The target is FtsQ from Bacteroidota, a bacterial cell division protein. Its binding site combines an exposed strand edge with a neighboring surface of helices and loops.

Target sequence, possibly a single domain: MIAFIQHDKFWKAQVAQLDMNSRGEITILPQVTGQLVEFGSAVDFENKFRKLMIFYKEILPTRGWTRYKRINLEYDGQIIAE

Starting 65-residue minibinder: GDIFILDEDGEIRIVSPDGKEYLLPVPPKGSPTYRSALNAFREFAKKAGIDPDLLELFIRAYLQQ

The binder's first strand pairs with target Gly77, Ile79 and Ala81, while its helices cover target Phe10, Val32 and Trp65. All structures and outcomes here are computed predictions, untested by experiment. Each step edits the incumbent, the best design so far, and its edits carry forward only if it ranks higher.

## Step 1: G1S, E43Q

Binder Gly1 grazes target Ala81 and Glu82, while Glu43, on the binder's first helix, has no steady partner. The ranking is essentially unchanged. Binder Ser1 also brushes target Ile80 and binder Gln43 stays free, so both edits appear peripheral.

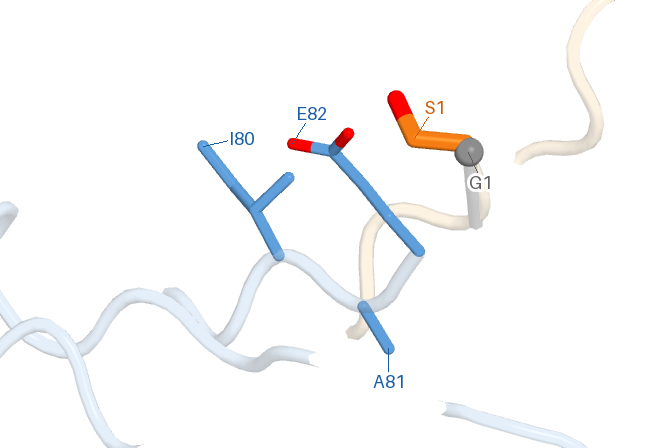
G1S beside target Ile80, Ala81 and Glu82, with the old residue gray, the new one orange and target residues blue. Throughout, dashed lines are the polar contacts of just the one model drawn; the text counts only contacts that most of the models share.

## Step 2: I14L, Y34F, F41R

Binder Ile14, on the second strand, meets target Arg63; first-helix residues Tyr34 and Phe41 cover target Pro61, Val32 and Trp65. The variant ranks lower. It has no reliable binding model, so contacts cannot identify the cause.

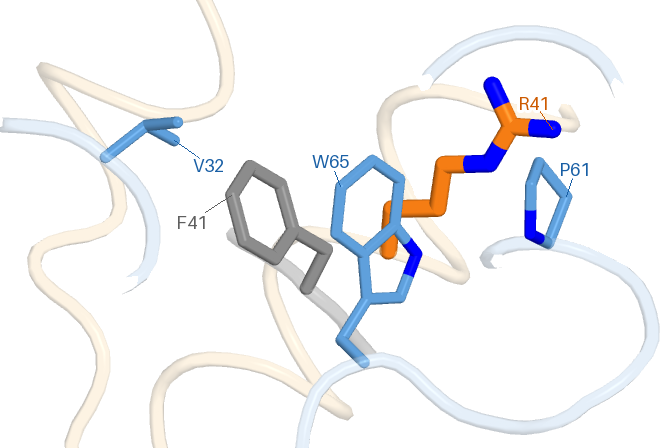
F41R with target Val32, Pro61 and Trp65.

## Step 3: F41K, L57I

Binder Phe41 rests on target Val32 and Trp65, and second-helix Leu57 skims target Lys9, Phe10 and Ala13. The pair is expected to hurt. Its placement is uncertain, leaving the loss unexplained.

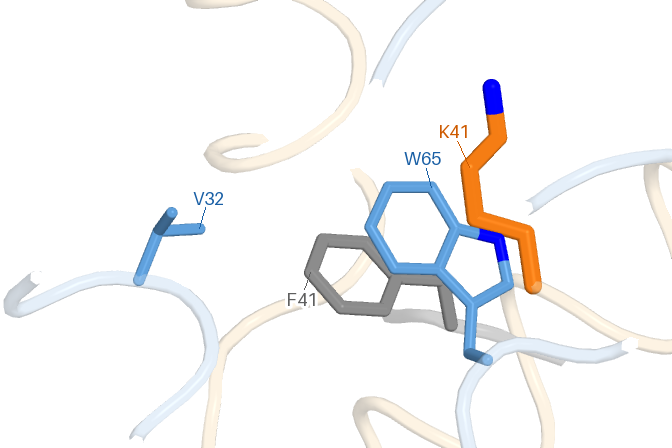
F41K with target Val32 and Trp65.

## Step 4: L6P, Y22H, L54D

Binder Leu6 pairs with the backbone of target Gly77, and binder Tyr22 hydrogen-bonds to target Arg63. Binder Leu54 touches target Ala13, Gln31 and Val32. The variant ranks about level with the incumbent.

The binder shifts, and all three positions lose their firm contacts; proline lacks the amide hydrogen for strand pairing. The contacts do not explain why this is tolerated.

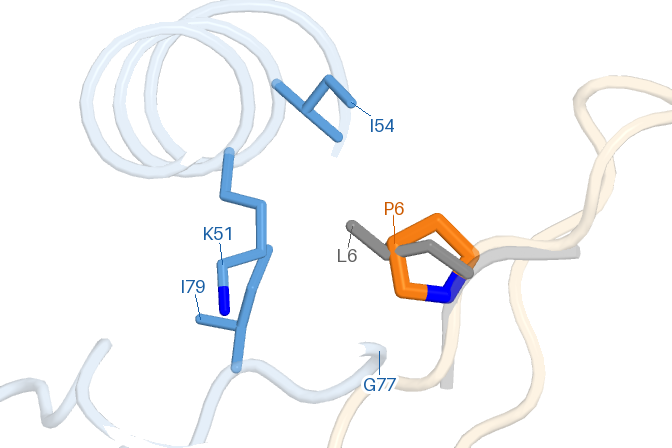
L6P with target Lys51, Ile54, Gly77 and Ile79.

## Step 5: F4W, I5M, I14F

On the binder's first strand, Phe4 nestles among target Ile59, Arg63, Tyr68 and Ala81, and Ile5 grazes target Gly77. Binder Ile14 meets target Arg63. The calculation strongly disfavors these edits and gives no dependable complex. Two larger side chains may crowd the space around that arginine.

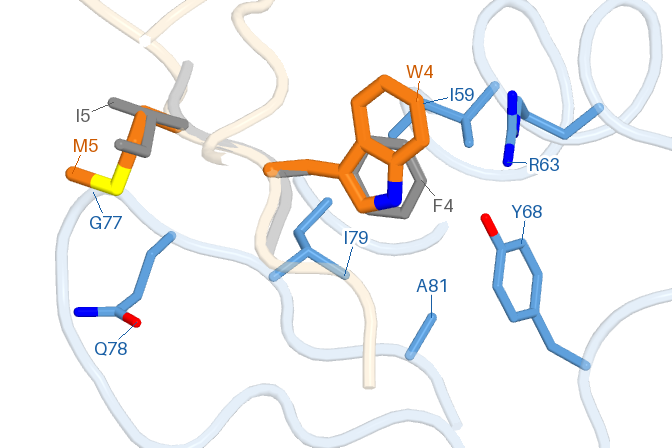
F4W and I5M with target Ile59, Arg63, Tyr68 and Gly77.

## Step 6: F41R, L57N

Binder Phe41 covers target Val32 and Trp65, while binder Leu57 lightly touches target Phe10. The ranking hardly moves. Binder Arg41 keeps contact with target Trp65 and hydrogen-bonds to the backbone of target Lys57, but binder Asn57 is unengaged. Gains and losses across the interface may cancel.

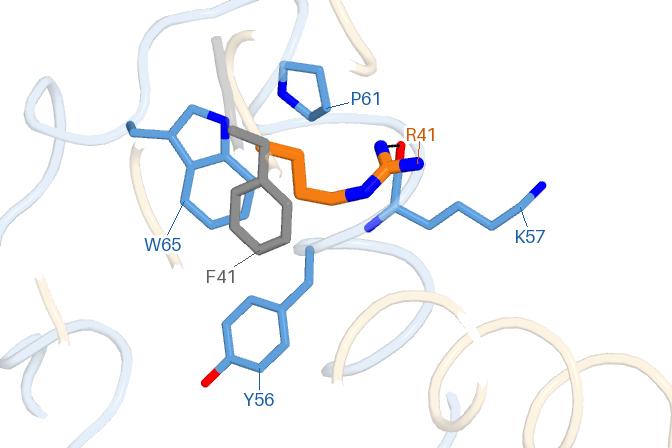
F41R with target Lys57 and Trp65, the old binder overlaid on the new pose.

## Step 7: L54E, L57R, Y62R

On the binder's second helix, Leu54 and Leu57 face target Ala13, and Tyr62 lies against target Lys57, Pro61 and Trp65. The variant ranks lower and cannot be placed reliably. Three charges probably suit this largely nonpolar face poorly.

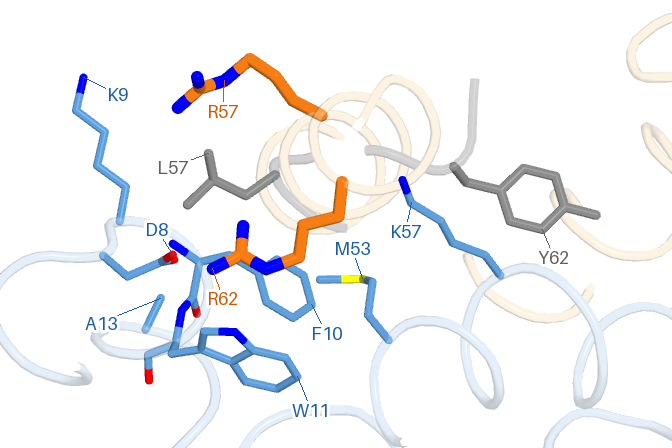
Y62R and L57R, overlaid on the earlier pose, with target Lys9, Phe10 and Lys57.

## Step 8: D2W, F4V, A37Y

Binder Asp2 forms a salt bridge with target Arg63 and a hydrogen bond with target Tyr68; binder Phe4 touches both. Binder Ala37 grazes target Pro61 and Trp65. These edits are expected to hurt greatly. No trustworthy complex emerges, but tryptophan cannot keep the salt bridge, which may contribute.

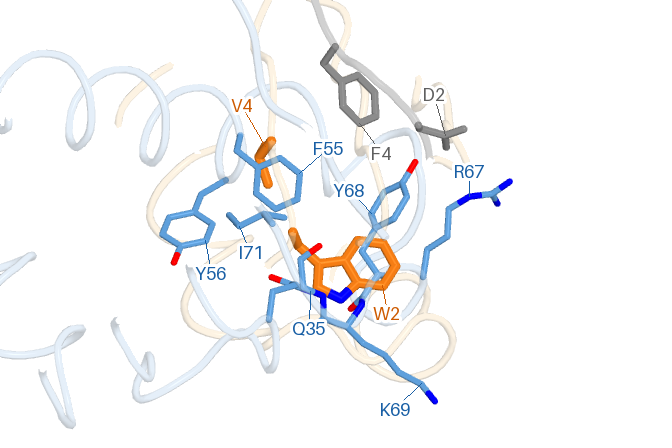
F4V and D2W, overlaid on the earlier pose, with target Phe55, Arg67 and Tyr68.

## Step 9: F4K, F58W, Y62I

Binder Phe4 sits against target Ile59. Binder Phe58 spans a patch including target Phe10, Val32, Tyr56 and Trp65, and binder Tyr62 shares that tryptophan. The variant ranks far lower, with no clear placement. Burying a lysine or overfilling the patch could be responsible.

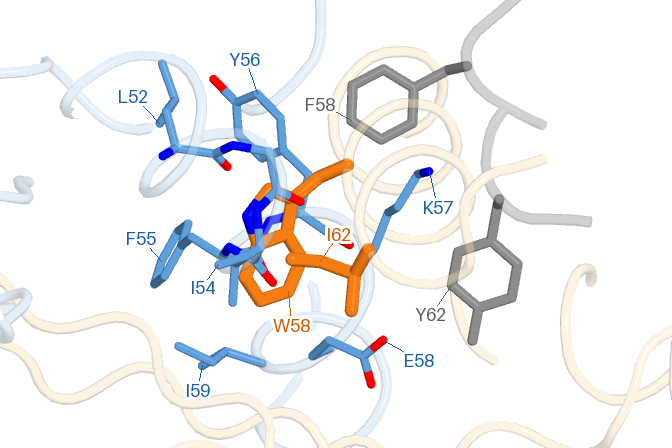
F58W and Y62I, overlaid on the earlier pose, with target Met53, Tyr56 and Lys57.

## Step 10: I5L, Y22L, A61W

Binder Ile5 and Ala61 skim target Gly77 and Lys57 respectively, and binder Tyr22 hydrogen-bonds to target Arg63. The calculation is roughly indifferent. The hydrogen bond disappears and binder Trp61 reaches target Lys9, changes that may be minor or offsetting.

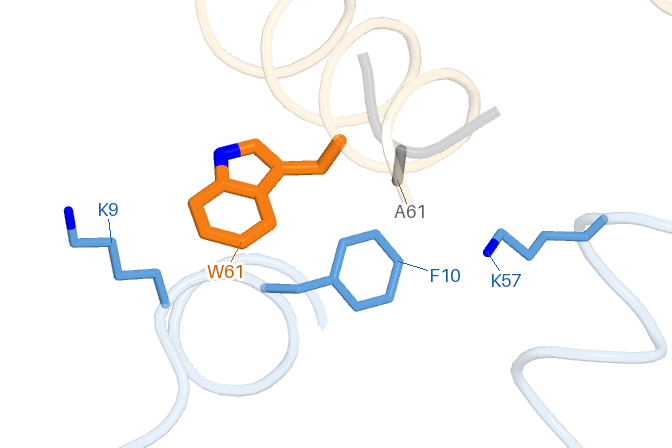
A61W with target Lys9, Phe10 and Lys57.

## Step 11: P27L, A61M, Y62L

Binder loop residue Pro27 grazes target Thr62, and binder Ala61 only just reaches target Lys57. Binder Tyr62 contacts target Lys57, Pro61 and Trp65. The variant ranks far higher and becomes the incumbent.

Binder Leu27 now rests on target Pro61 and Thr62, Met61 on target Phe10, Met53 and Lys57, and Leu62 on target Tyr56, Lys57 and Trp65. Broader nonpolar packing probably outweighs a lost hydrogen bond from binder Pro25 to target Thr62, though no single edit can be credited.

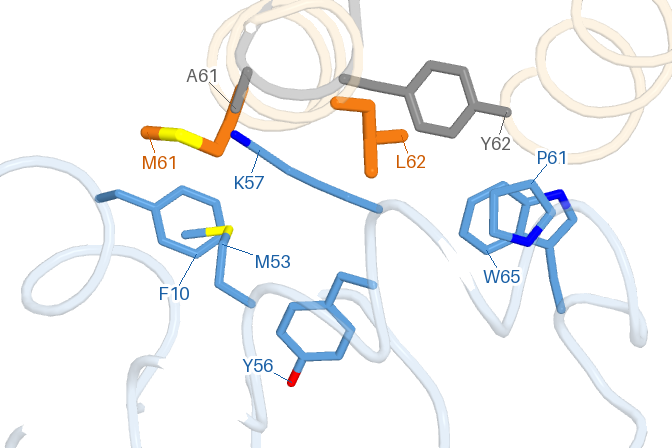
Y62L and A61M with target Phe10, Met53, Tyr56, Lys57 and Trp65.

## Step 12: F4N, F41M, M61L

Binder Phe4 contacts target Ile59 and Ile79, binder Phe41 covers target Trp65, and binder Met61 reaches target Phe10 and Met53. The combination is strongly disfavored and its placement unresolved. A polar asparagine between the isoleucines is one plausible cause.

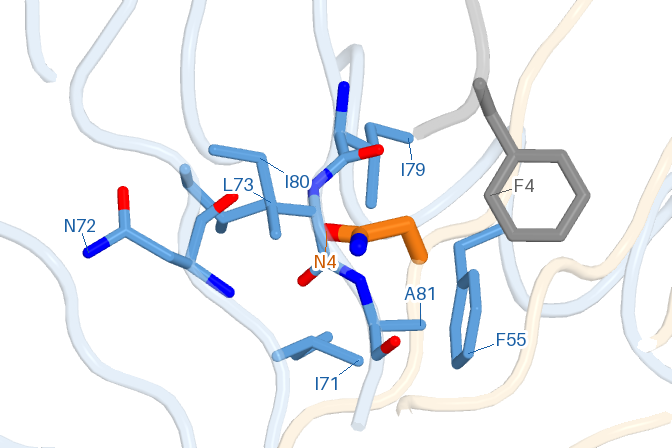
F4N, overlaid on the earlier pose, with target Phe55, Ile79 and Ala81.

## Step 13: I12P, L62Q

Binder Ile12, on the second strand, touches target Ile59; binder Leu62 meets target Tyr56, Lys57 and Trp65. The pair ranks far lower, without a credible complex. Proline may disrupt the binder's sheet, and glutamine may weaken nonpolar packing.

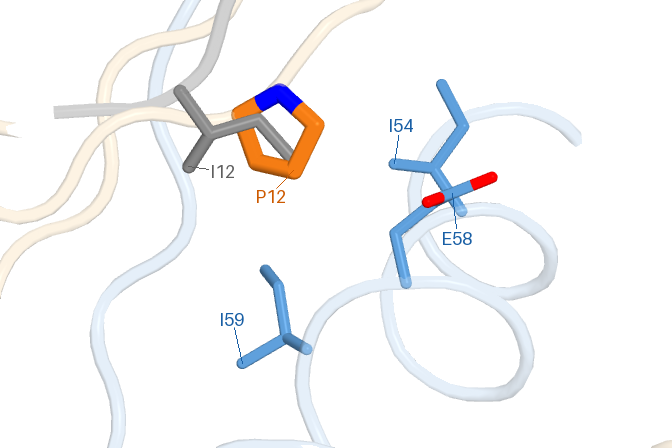
I12P with target Ile54, Glu58 and Ile59.

## Step 14: I12Q, F41V, I50F

Binder Ile12 lies on target Ile59, while binder Phe41 and loop residue Ile50 share target Val32. The edits are expected to hurt substantially. With no reliable structure, added polarity and a poorer fit around the valine are only possible explanations.

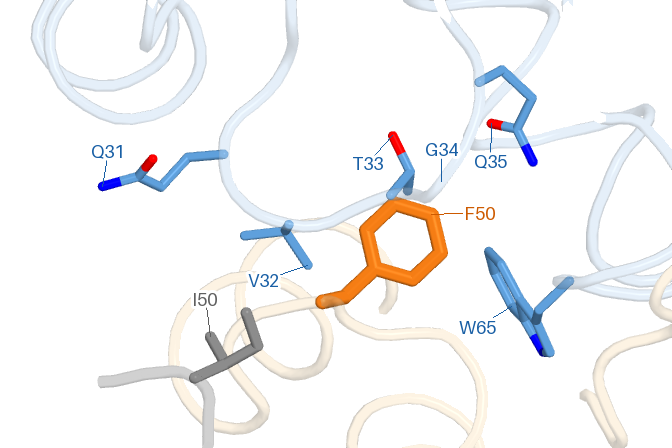
I50F, overlaid on the earlier pose, with target Gln31, Val32 and Trp65.

## Step 15: D2E, F41K

Binder Asp2 bonds to target Arg63 and Tyr68, and binder Phe41 covers target Val32 and Trp65. The calculation favors this variant, which becomes the incumbent.

Binder Glu2 preserves the aspartate's interactions. Binder Lys41 keeps both packing partners, presumably through its hydrocarbon stem, and adds a hydrogen bond to the backbone of target Val32. F41K also belongs to the disfavored pair in step 3, so the accompanying residues appear to matter.

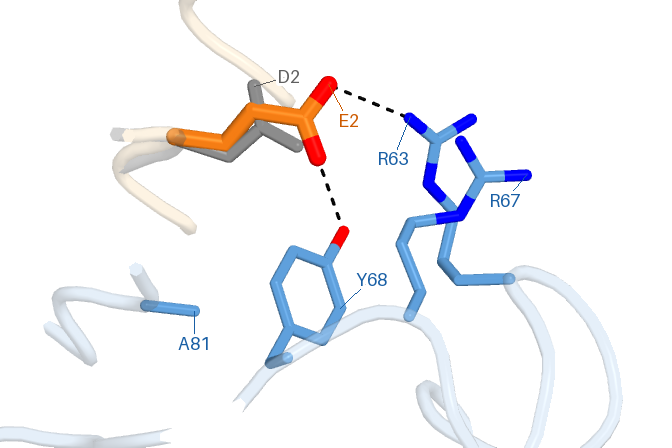
D2E with target Arg63, Arg67, Tyr68 and Ala81.

## Step 16: F4L, L57K, Q64R

Binder Phe4 reaches from target Ile79 to Arg63 and Tyr68. Binder Leu57 now rests on target Lys9 and Phe10, and binder Gln64 makes a backbone hydrogen bond to target Lys57. The variant ranks far lower.

Binder Leu4 keeps the strand pairing but loses target Arg63, Tyr68 and Ala81. Binder Lys57 and Arg64 disengage, perhaps repelled by the target's lysines, and binder Lys41 releases target Val32. The damage may be shared among these losses.

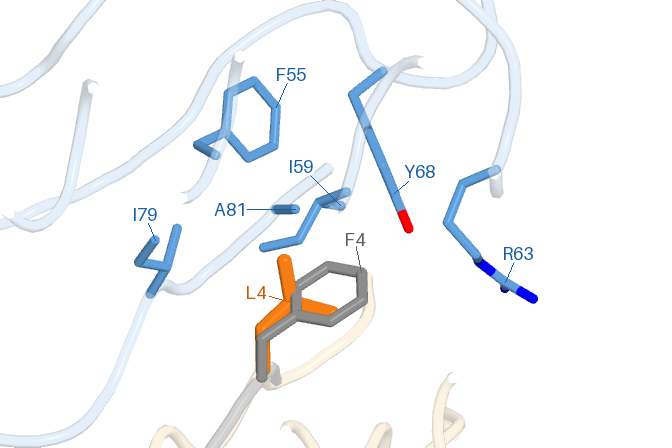
F4L with target Phe55, Ile59, Arg63, Tyr68 and Ile79.

## Step 17: G1S, A40E, L57I

Binder Gly1 brushes target Glu82, first-helix Ala40 grazes target Trp65, and binder Leu57 contacts target Lys9 and Phe10. These edits are expected to help, and all enter the incumbent.

Binder Ser1 and Glu40 settle against the residues their predecessors only skimmed, and binder Ile57 adds target Ala13. Several modest packing gains probably accumulate.

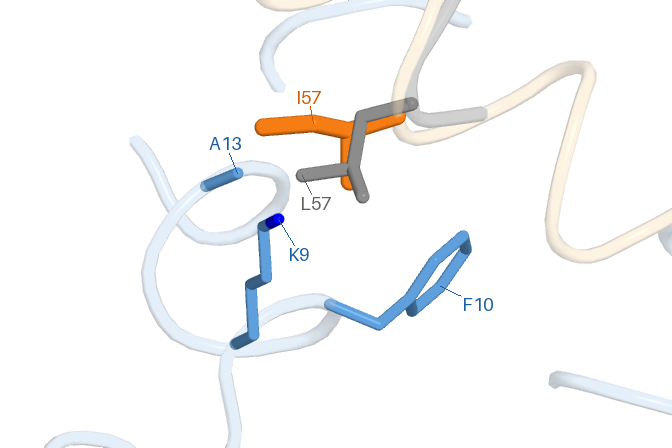
L57I with target Lys9, Phe10 and Ala13.

## Step 18: F4N, Y34M, L54N

Binder Phe4 sits between target Ile59 and Ile79. Binder Tyr34 touches target Pro61 and hydrogen-bonds to the backbone of target Lys57; binder Leu54 meets target Ala13 and Gln31. The variant is strongly disfavored and has no convincing placement. As in step 12, binder Asn4 is a suspect but is not isolated.

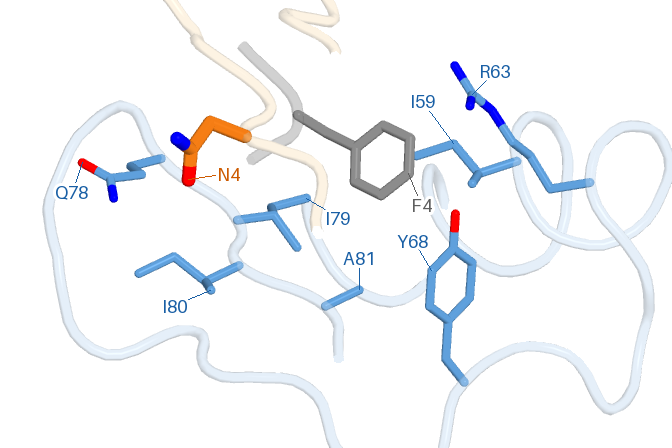
F4N with target Ile59, Arg63, Tyr68 and Ile79.

## Step 19: E2D, F4V

Binder Glu2 bonds to target Arg63 and Tyr68, both of which binder Phe4 also touches. The ranking is about the same, so the incumbent stays.

Binder Asp2 keeps those bonds, and binder Val4 retains the strand pairing and contact with target Ile59 and Ile79. An aromatic ring therefore seems dispensable here, which shifts suspicion in steps 8 and 16 toward the other edits.

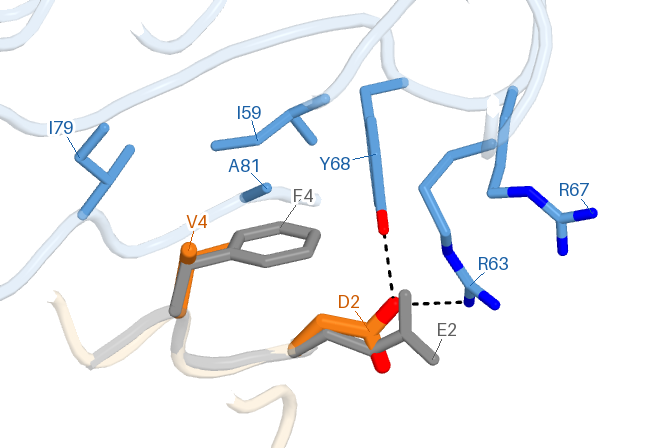
F4V and E2D with target Ile59, Arg63, Tyr68 and Ile79.

## The resulting design

The overall best design comes from step 17. It carries G1S, D2E, P27L, A40E, F41K, L57I, A61M and Y62L, ranks far higher than the start, and has a confidently predicted interface.

Final sequence: SEIFILDEDGEIRIVSPDGKEYLLPVLPKGSPTYRSALNEKREFAKKAGIDPDLLEIFIRMLLQQ

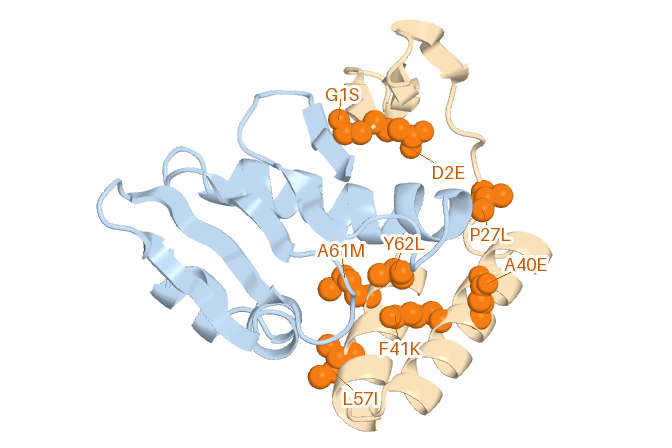
The final complex, with the target pale blue, the binder pale orange and changed side chains as orange spheres.

The predictions favor a binder strand whose positions 2, 4 and 6 pair with target Ala81, Ile79 and Gly77, although the last pairing can be lost without evident cost. Binder position 2 suits either acidic residue, facing target Arg63 and Tyr68, and position 4 suits a nonpolar one such as phenylalanine or valine.

They also favor nonpolar side chains at binder positions 57, 58, 61 and 62, covering target Phe10, Met53, Tyr56 and Trp65, and at 12 and 27, beside target Ile59 and Thr62. Binder position 41 can take a lysine that both packs and hydrogen-bonds, depending on context. Judging from combined edits, the things to avoid are polar or oversized residues at binder position 4, proline or glutamine at 12, loss of the acid at 2, and added positive charge along the second helix's contact face.